Researcher: How does a binder grip a surface that mixes exposed hydrophobic side chains with polar groups, which need new partners once water is displaced? That is the problem on this PepSY domain-containing protein from Paracoccaceae. The binder is a nanobody, and each chain is numbered sequentially.

Target: MTRLLTSLTTFLTIITASAVHAEPNCGPRAAVIAHLADNFGESRQSIGMGQEGRVVEVFASPETGTWTITVTLPNGTTCLVAAGSAFELLAEAPTPGGTES

Starting nanobody: EVQLQESGGGLVQAGGSLRLSCAASGSTNRIDKMGWYRQAPGKQREVVAVINTWGVPNYVDSVKGRFTISRDNAKNTVYLQMNSLKPEDTAVYYCNVEFRQADEPDEWGKGTLVTVSS

This is the structural model for those sequences.
């Protein structure tokens, strides 16, 4: 619980391991999309253009509720940014404060 | 659950080679990255190499050019080819599996001992 036991665990070795673990998770676009479909049943739900020519896409499975957010770089490399479960596609009108309907 | 079975460790003379294998079984469709870590006596466990689903590897600097990680997705198996071994490479080598979801804890093998004699 206390920071005292864990704050001294800021061993520099943890930083080294984190650097390798933190590498981007990327592959060729066609292979990434095929993997999402074949292993997770996920298909594209939305697409948006990000900064510097990057394309942001959301994939999800209506069967399982799993989802993946990808970013595709201008050279065609696609990276996984986030993944999760319980995906819902919403059609909310813009309203302040996120009031539930 | 995912279970990991390591093999290939042993005793080898400096300059020699070994190949480690780690086969994953169980709920393997959720596996994202596979890799190898090592822990020498009296030291912290450190990353050696990690490879993603699409075969993109990453290595710690001390092993670049000597070690090669590869993966066979059909067999859910990751390999570490270790060449030009040095006594400093002596450690217990652990297989590691990372999953797609960040909140899912990694799975670890039991470890396989590699001893490099001078």
């Amino acid at each position: 619980m206390t920071r005292l036991l864990t704050s001294l665990t800021t061993f520099l070795t943890i930083i080294t391991a984190s650097a390798v673990h933190a590498e981007p998770n990327c592959g060729p676009r066609a292979a990434v999309i095929a993997h999402l479909a074949d292993n997770f049943g996920e298909s594209r739900q939305s697409i948006g253009m990000g900064q510097e020519g990057r394309v942001v896409e959301v994939f999800a499975s209506p069967e399982t509720g799993t989802w993946t957010i990808t970013v595709t770089l201008p050279n065609g490399t696609t990276c996984l940014v986030a993944a999760g479960s319980a995906f819902e596609l919403l059609a909310e009108a813009p309203t302040p404060g996120g009031t539930e309907s | 659950e995912v279970q990991l079975q390591e093999s290939g460790g042993g005793l080898v003379q400096a300059g020699g080679s070994l190949r480690l294998s780690c086969a994953a079984s169980g709920s393997t469709n959720r596996i994202d990255k596979m890799g190898w870590y090592r822990q020498a006596p009296g030291k912290q466990r450190e990353v050696v190499a990690v490879i993603n689903t699409w075969g993109v590897p990453n290595y710690v600097d001390s092993v670049k050019g000597r070690f090669t990680i590869s993966r066979d997705n059909a067999k859910n198996t990751v390999y570490l080819q270790m060449n030009s071994l040095k006594p400093e490479d002596t450690a217990v080598y652990y297989c590691n599996v990372e999953f797609r979801q960040a909140d899912e804890p990694d799975e670890w093998g039991k470890g396989t001992l590699v001893t490099v004699s001078s």

Modeller: Every structure and outcome here is a computed prediction, not an assay result.

Researcher: The first round is R100M. The binder's Arg100, in CDR3, lies against target Phe40 and Ala83 and hydrogen-bonds to Thr68. Which way does this push predicted binding?

Modeller: Sharply downward, with no reliable bound structure. Methionine keeps much of the length but lacks the polar tip, so losing the bond to Thr68 may be the cost.

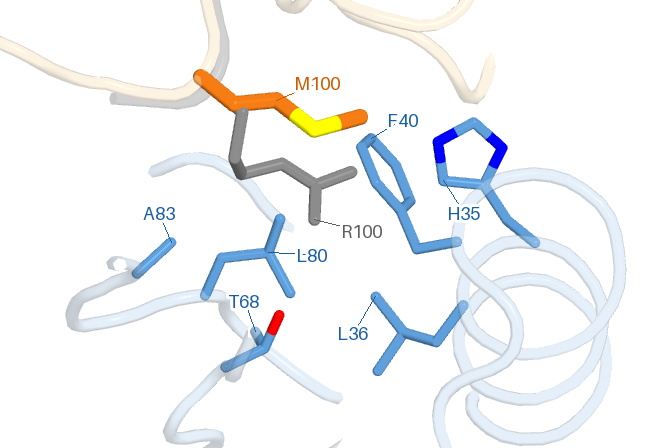
R100M, overlaid on the earlier design's pose near target Phe40, Thr68 and Ala83, with the old side chain gray, the new one orange and target residues blue. Each close-up shows one of several predicted models, with close polar atoms joined by dashes; some don't hold up in repeat predictions, and the text doesn't count them.

Researcher: Next is N52T+T53F+N58G, in CDR2. Asn52 hydrogen-bonds to target Asn25 and the Cys26 backbone, Thr53 touches His35, and Asn58 touches Glu23. What happens to the modelled bound state?

Modeller: It is greatly destabilised, and the binder's placement becomes uncertain. Lost hydrogen bonds or crowding by phenylalanine could be responsible, but the substitutions cannot be separated.

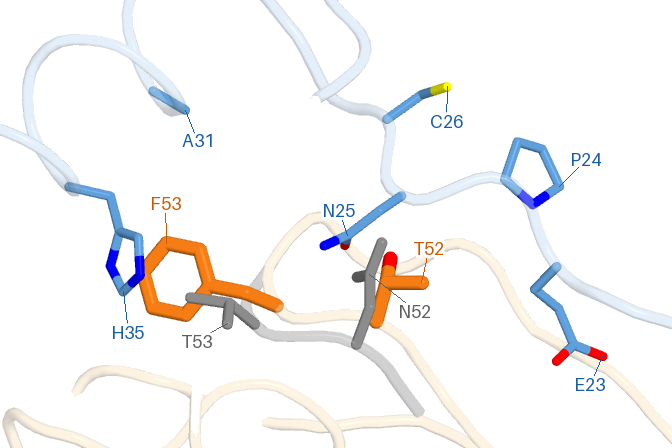
N52T and T53F near target Asn25, Cys26 and His35.

Researcher: Does R100T, replacing the arginine beside target Phe40, Thr68 and Ala83, improve predicted complementarity?

Modeller: No, it is far worse, again without a dependable pose. Threonine can hydrogen-bond, but is probably too short to reach Thr68. We keep the starting design.

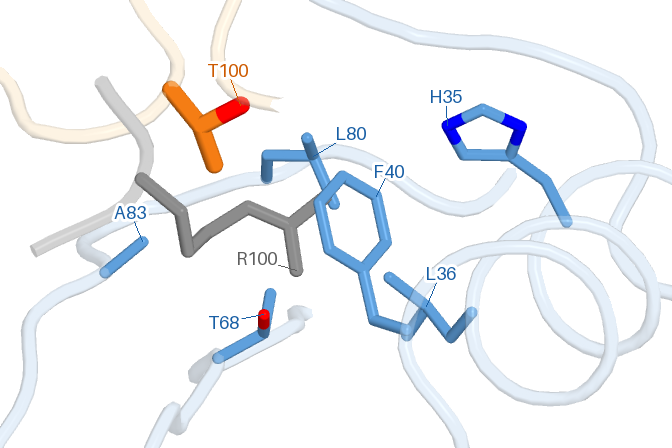
R100T near target Phe40, Thr68 and Ala83.

Researcher: Take D32E+N58R. Asp32, in CDR1, hydrogen-bonds to target Asn25, while Asn58 rests against Glu23. Is predicted binding stronger or weaker?

Modeller: Much weaker. Glu32 keeps the bond and Arg58 adds a salt bridge to Glu23, but the pose shifts. Perhaps the longer side chains fit only by displacing the binder.

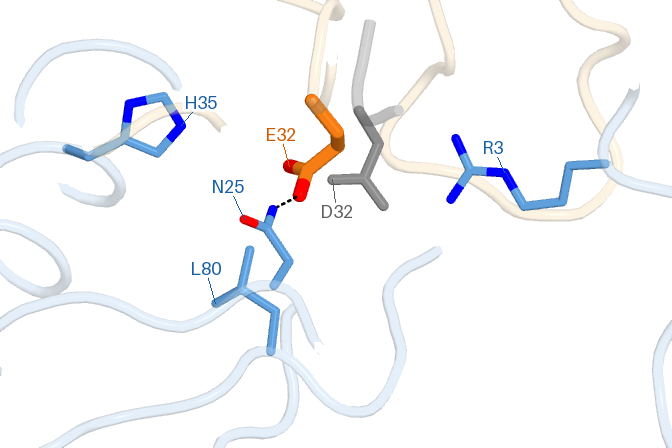
D32E near target Asn25 and His35.

Researcher: In N29R+T53V, Asn29 of CDR1 only grazes target Asn39 and Phe40, and Thr53 touches His35. How does the variant fare in the predictions?

Modeller: Better, and it becomes the best design so far. Arg29 hydrogen-bonds to the target's Asp38 backbone and, through its own backbone, to Asn39. Val53 keeps the His35 contact with a less polar side chain. Either could account for the gain.

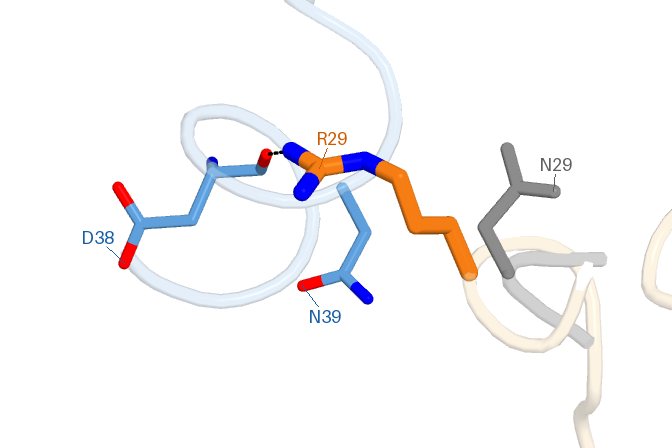
N29R near target Asp38 and Asn39.

Researcher: On that design comes N52L+W54K. Asn52 bonds to target Asn25 and Cys26. Trp54, also in CDR2, spreads across Asn25, Cys26, Gly27, Ala31, Val32, His35 and Leu80. Where does predicted binding go?

Modeller: Steeply down, leaving no credible complex. Leucine cannot make those hydrogen bonds, and lysine brings charge to a largely nonpolar patch, so both are suspects.

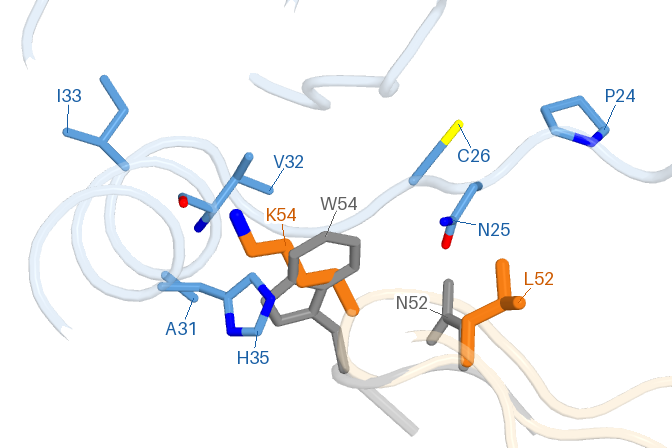
W54K and N52L, overlaid on the earlier design's pose near target Asn25, Cys26, Val32 and His35.

Researcher: Now R100H. In the best design so far, Arg100 contacts target Phe40, Ala83 and Thr68, and also forms a salt bridge with Glu42. How does the computed bound state respond?

Modeller: It is stabilised, and His100 is carried forward. The salt bridge goes, but histidine keeps the other contacts and now lies against Thr68 as well as hydrogen-bonding to it. A compact polar ring seems to suit this spot better than a long charged chain.

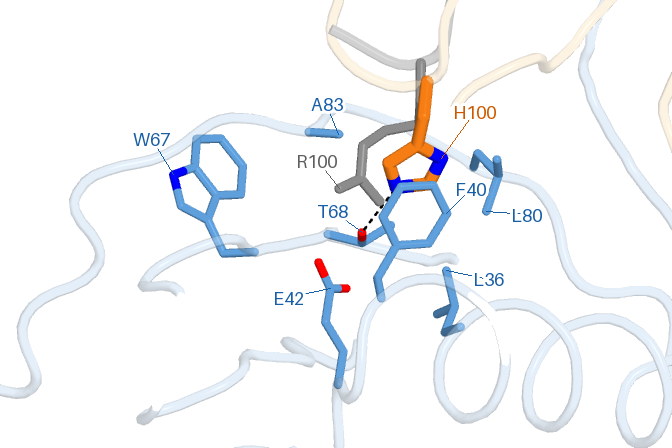
R100H near target Phe40, Glu42, Thr68 and Ala83.

Researcher: Then W54F+H100R+Q101L. Trp54 covers its patch and bonds to the target's Ala31 backbone, and His100 bonds to Thr68. Gln101, in CDR3, touches Ala83 and bonds to the Gly84 backbone. Is the modelled fit improved?

Modeller: No, it is much worse. Phe54 loses Asn25, Leu80 and the Ala31 bond, and Leu101 loses the Gly84 bond. Arg100 regains Glu42 and bonds to the Trp67 backbone, yet reverses the previous gain, so it probably shares the blame.

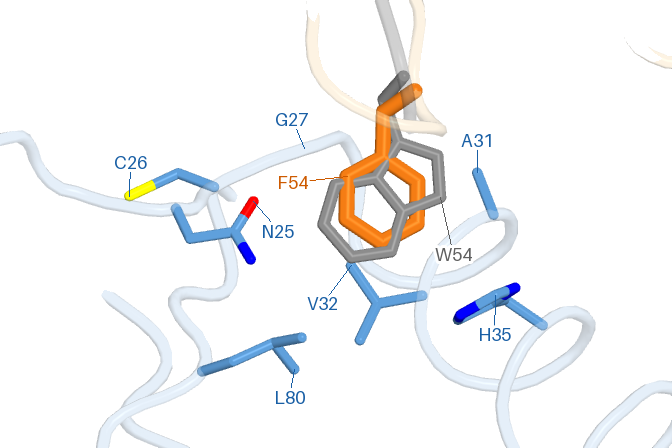
W54F near target Ala31, Val32, His35 and Leu80.

Researcher: V56N changes a CDR2 residue that just brushes target Cys26. Is binding expected to be stronger or weaker?

Modeller: About equal, so Val56 stays. Asn56 gains a hydrogen bond to the Cys26 backbone while Trp54 loses its bond to Ala31, and the two may cancel.

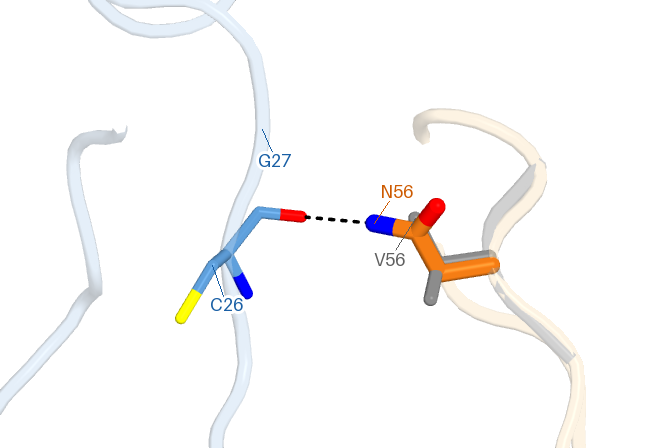
V56N near target Cys26 and Gly27.

Researcher: Consider N58Y+Q101F+A102P. Asn58 touches target Glu23, Gln101 meets Ala83 and Gly84, and Ala102 has no consistent partner. How does the prediction compare with the best design so far?

Modeller: It is better, and all three are kept. Tyr58 stays against Glu23. Phe101 gives up the Gly84 hydrogen bond but extends to Phe40 and Thr66, while Pro102 meets Ala83, which His100 leaves. Broader nonpolar contact and a stiffer loop are plausible reasons, though no substitution is isolated.

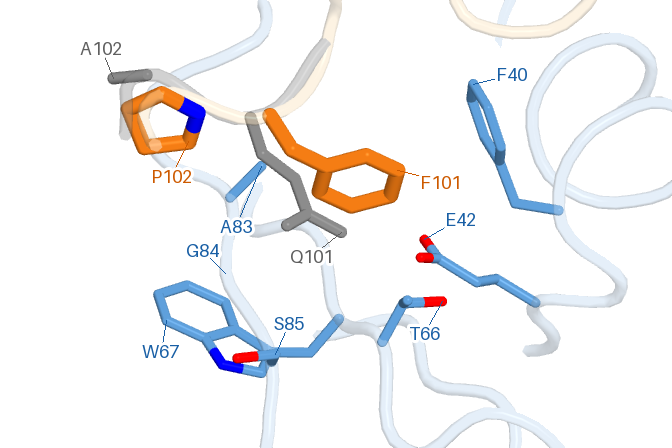
Q101F and A102P near target Phe40, Thr66, Ala83 and Gly84.

Researcher: Next is R29N+V56N+H100R. Arg29 now only skims target Asn39 and Phe40, Val56 brushes Cys26, and His100 sits against Phe40 and Thr68. In which direction does predicted binding move?

Modeller: Far downward. Asn29 bonds through its backbone to Asn39, Asn56 bonds to Cys26, and Arg100 pairs with Glu42. However, the binder's Arg30 loses Phe40 and Pro102 loses Ala83. The longer Arg100 may disturb its neighbours, outweighing the added polar contacts.

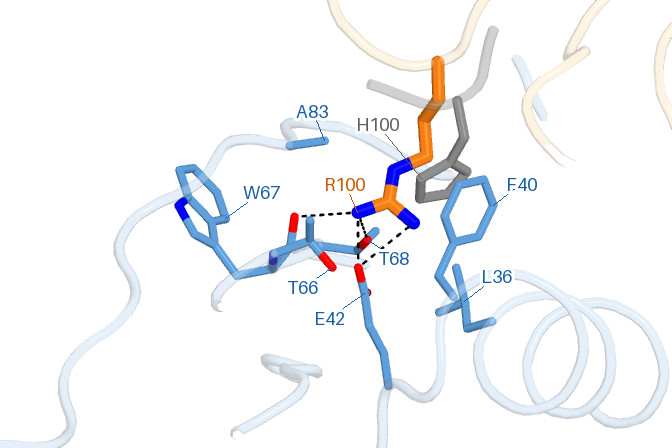
H100R near target Phe40, Glu42, Thr68 and Ala83.

Researcher: What does R29N+W54F do to the modelled bound state? Arg29 has only that light contact, whereas Trp54 spans the patch around target Val32.

Modeller: It is essentially unaltered, and neither is adopted. Asn29 bonds to the Asn39 backbone. Phe54 keeps the patch except Asn25, while the binder's Lys33 loses its bond to the Glu23 backbone. A smaller aromatic ring appears adequate here, and Arg29 looks dispensable.

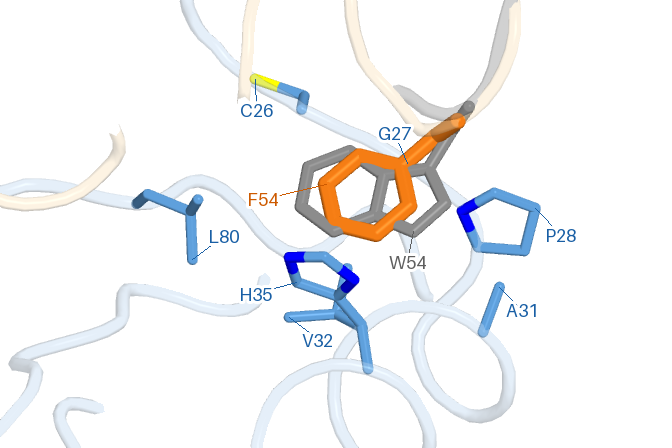
W54F near target Gly27, Ala31, Val32, His35 and Leu80.

Researcher: In R30Y+H100L+P102V, Arg30 of CDR1 leans on target Phe40, His100 contacts Phe40 and Thr68, and Pro102 touches Ala83. Does predicted complementarity improve?

Modeller: No, it falls greatly, and no pose can be trusted. Leucine cannot hydrogen-bond to Thr68, which echoes methionine, although the other substitutions could also contribute.

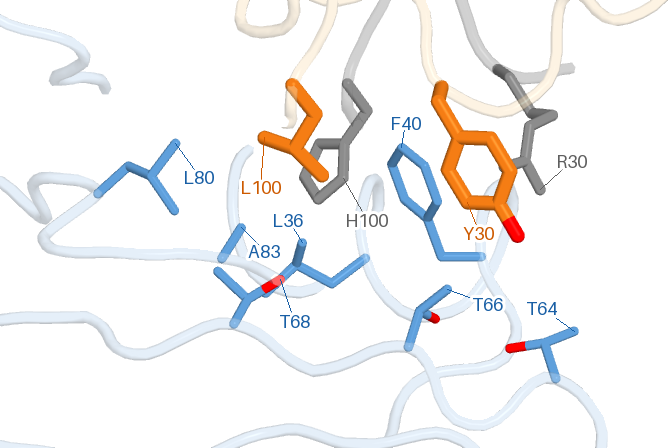
H100L and R30Y near target Phe40, Thr68 and Ala83.

Researcher: Now W54F+V56A+F101Y. Trp54 fills its usual patch, Val56 grazes target Cys26, and Phe101 covers Phe40, Thr66, Ala83 and Gly84. Stronger or weaker, as computed?

Modeller: Neither, so the best design so far stands. Phe54 loses Asn25 and Cys26, and Ala56 remains peripheral. Tyr101 keeps the ring's contacts and adds hydrogen bonds to Glu42 and Thr66. These may offset the losses, or merely replace bonds to water.

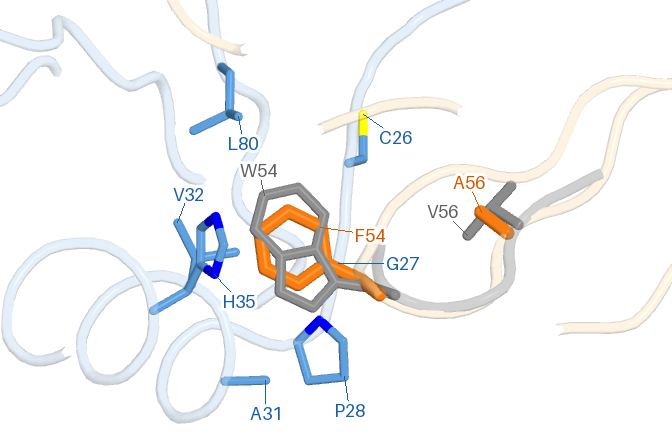
W54F and V56A near target Cys26, Ala31, Val32 and His35.

Researcher: With R29H+N52D+V56S, Arg29 and Val56 lie at the fringe, while Asn52 bonds to target Asn25 and Cys26. How is this variant predicted to fare?

Modeller: Far worse. His29 and Ser56 stay marginal, and Asp52 touches Asn25 but makes neither hydrogen bond. Arg30 also loses Phe40, and Trp54 loses Ala31. Aspartate has asparagine's shape without its hydrogen-bond donor, making it the likeliest cause.

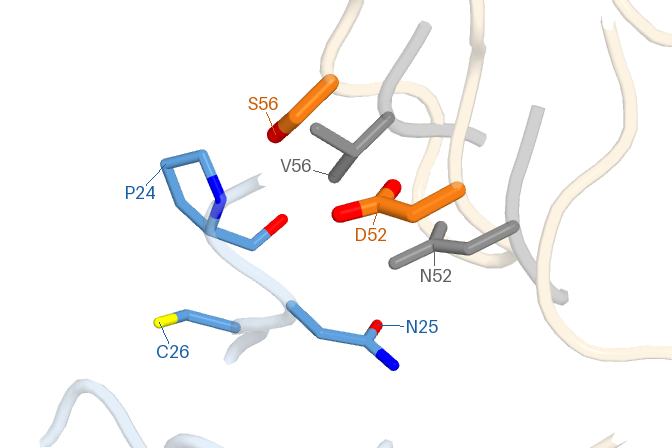
N52D and V56S near target Pro24, Asn25 and Cys26.

Researcher: Then D32Q+H100M+F101Y. Asp32 bonds to target Asn25, His100 bonds to Thr68, and Phe101 lies between Phe40 and Gly84. Which way does modelled binding go?

Modeller: Downward. Gln32 bonds to Asn25 and His35, and Tyr101 to Glu42 and Thr66. Met100 contacts Phe40, Thr68 and Leu80 but forms no hydrogen bond. That loss fits the earlier methionine result, though Gln32 may also matter.

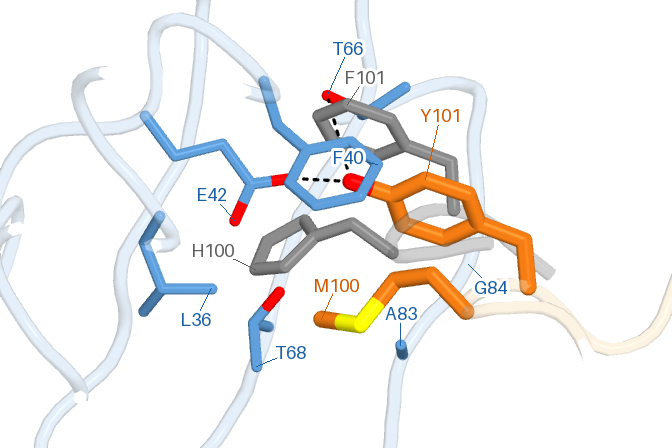
F101Y and H100M near target Phe40, Glu42, Thr66 and Thr68.

Researcher: W54H+H100V replaces the tryptophan over target Val32 and the histidine beside Phe40 and Thr68. What is the effect on the computed bound state?

Modeller: It is severely destabilised, with no well-defined arrangement. Histidine may be too small and polar for the Val32 patch, and valine offers Thr68 no hydrogen bond.

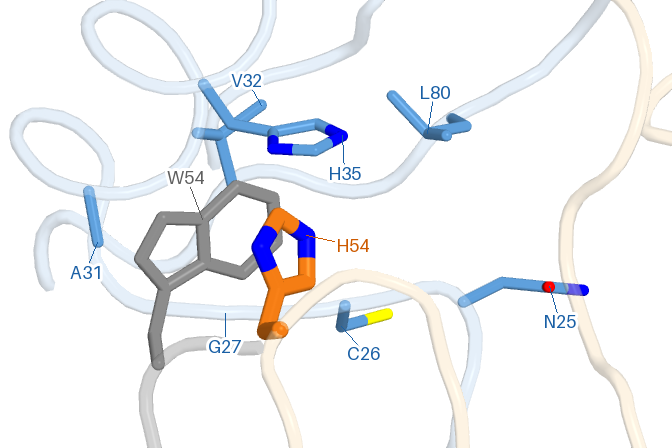
W54H near target Ala31, Val32, His35 and Leu80.

Researcher: Which design is best overall?

Modeller: The one carrying N29R+T53V+N58Y+R100H+Q101F+A102P. It is predicted to bind far better than the start, with a confidently modelled interface.

Final nanobody: EVQLQESGGGLVQAGGSLRLSCAASGSTRRIDKMGWYRQAPGKQREVVAVINVWGVPYYVDSVKGRFTISRDNAKNTVYLQMNSLKPEDTAVYYCNVEFHFPDEPDEWGKGTLVTVSS

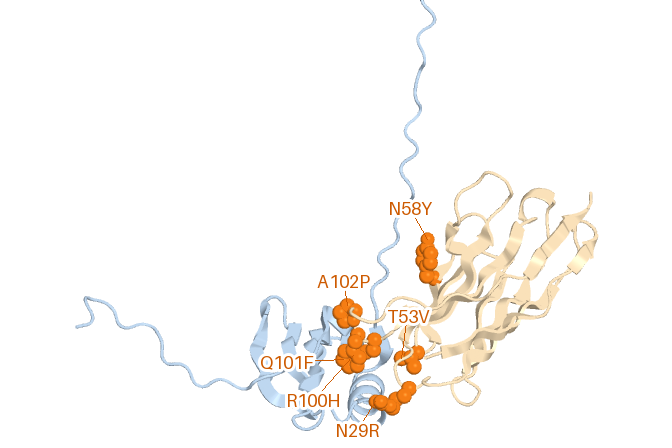
The final complex, with the target pale blue, the binder pale orange and the side chains that differ from the start as orange spheres.

Researcher: What does this target want from a binder?

Modeller: The predictions favor a large hydrophobic aromatic at binder position 54, tryptophan or possibly phenylalanine, over target Ala31, Val32, His35 and Leu80. Beside it, they favor Asn52 bonding to target Asn25 and the Cys26 backbone, supported by the binder's Asp32 and Lys33. At position 100 they favor histidine, which both rests against target Phe40 and hydrogen-bonds to Thr68.

An aromatic at 101 covers the target's Phe40, Thr66, Ala83 and Gly84. The binder's Arg30, Val53, Tyr58 and Pro102 complete the interface, though their individual contributions are unresolved, and positions 29 and 56 look more tolerant.

The predictions argue against short or nonpolar side chains at 100 and, less directly, against replacing Asn52 or putting lysine or histidine at 54. Extra salt bridges and hydrogen bonds are not worth pursuing when they disturb the surrounding fit.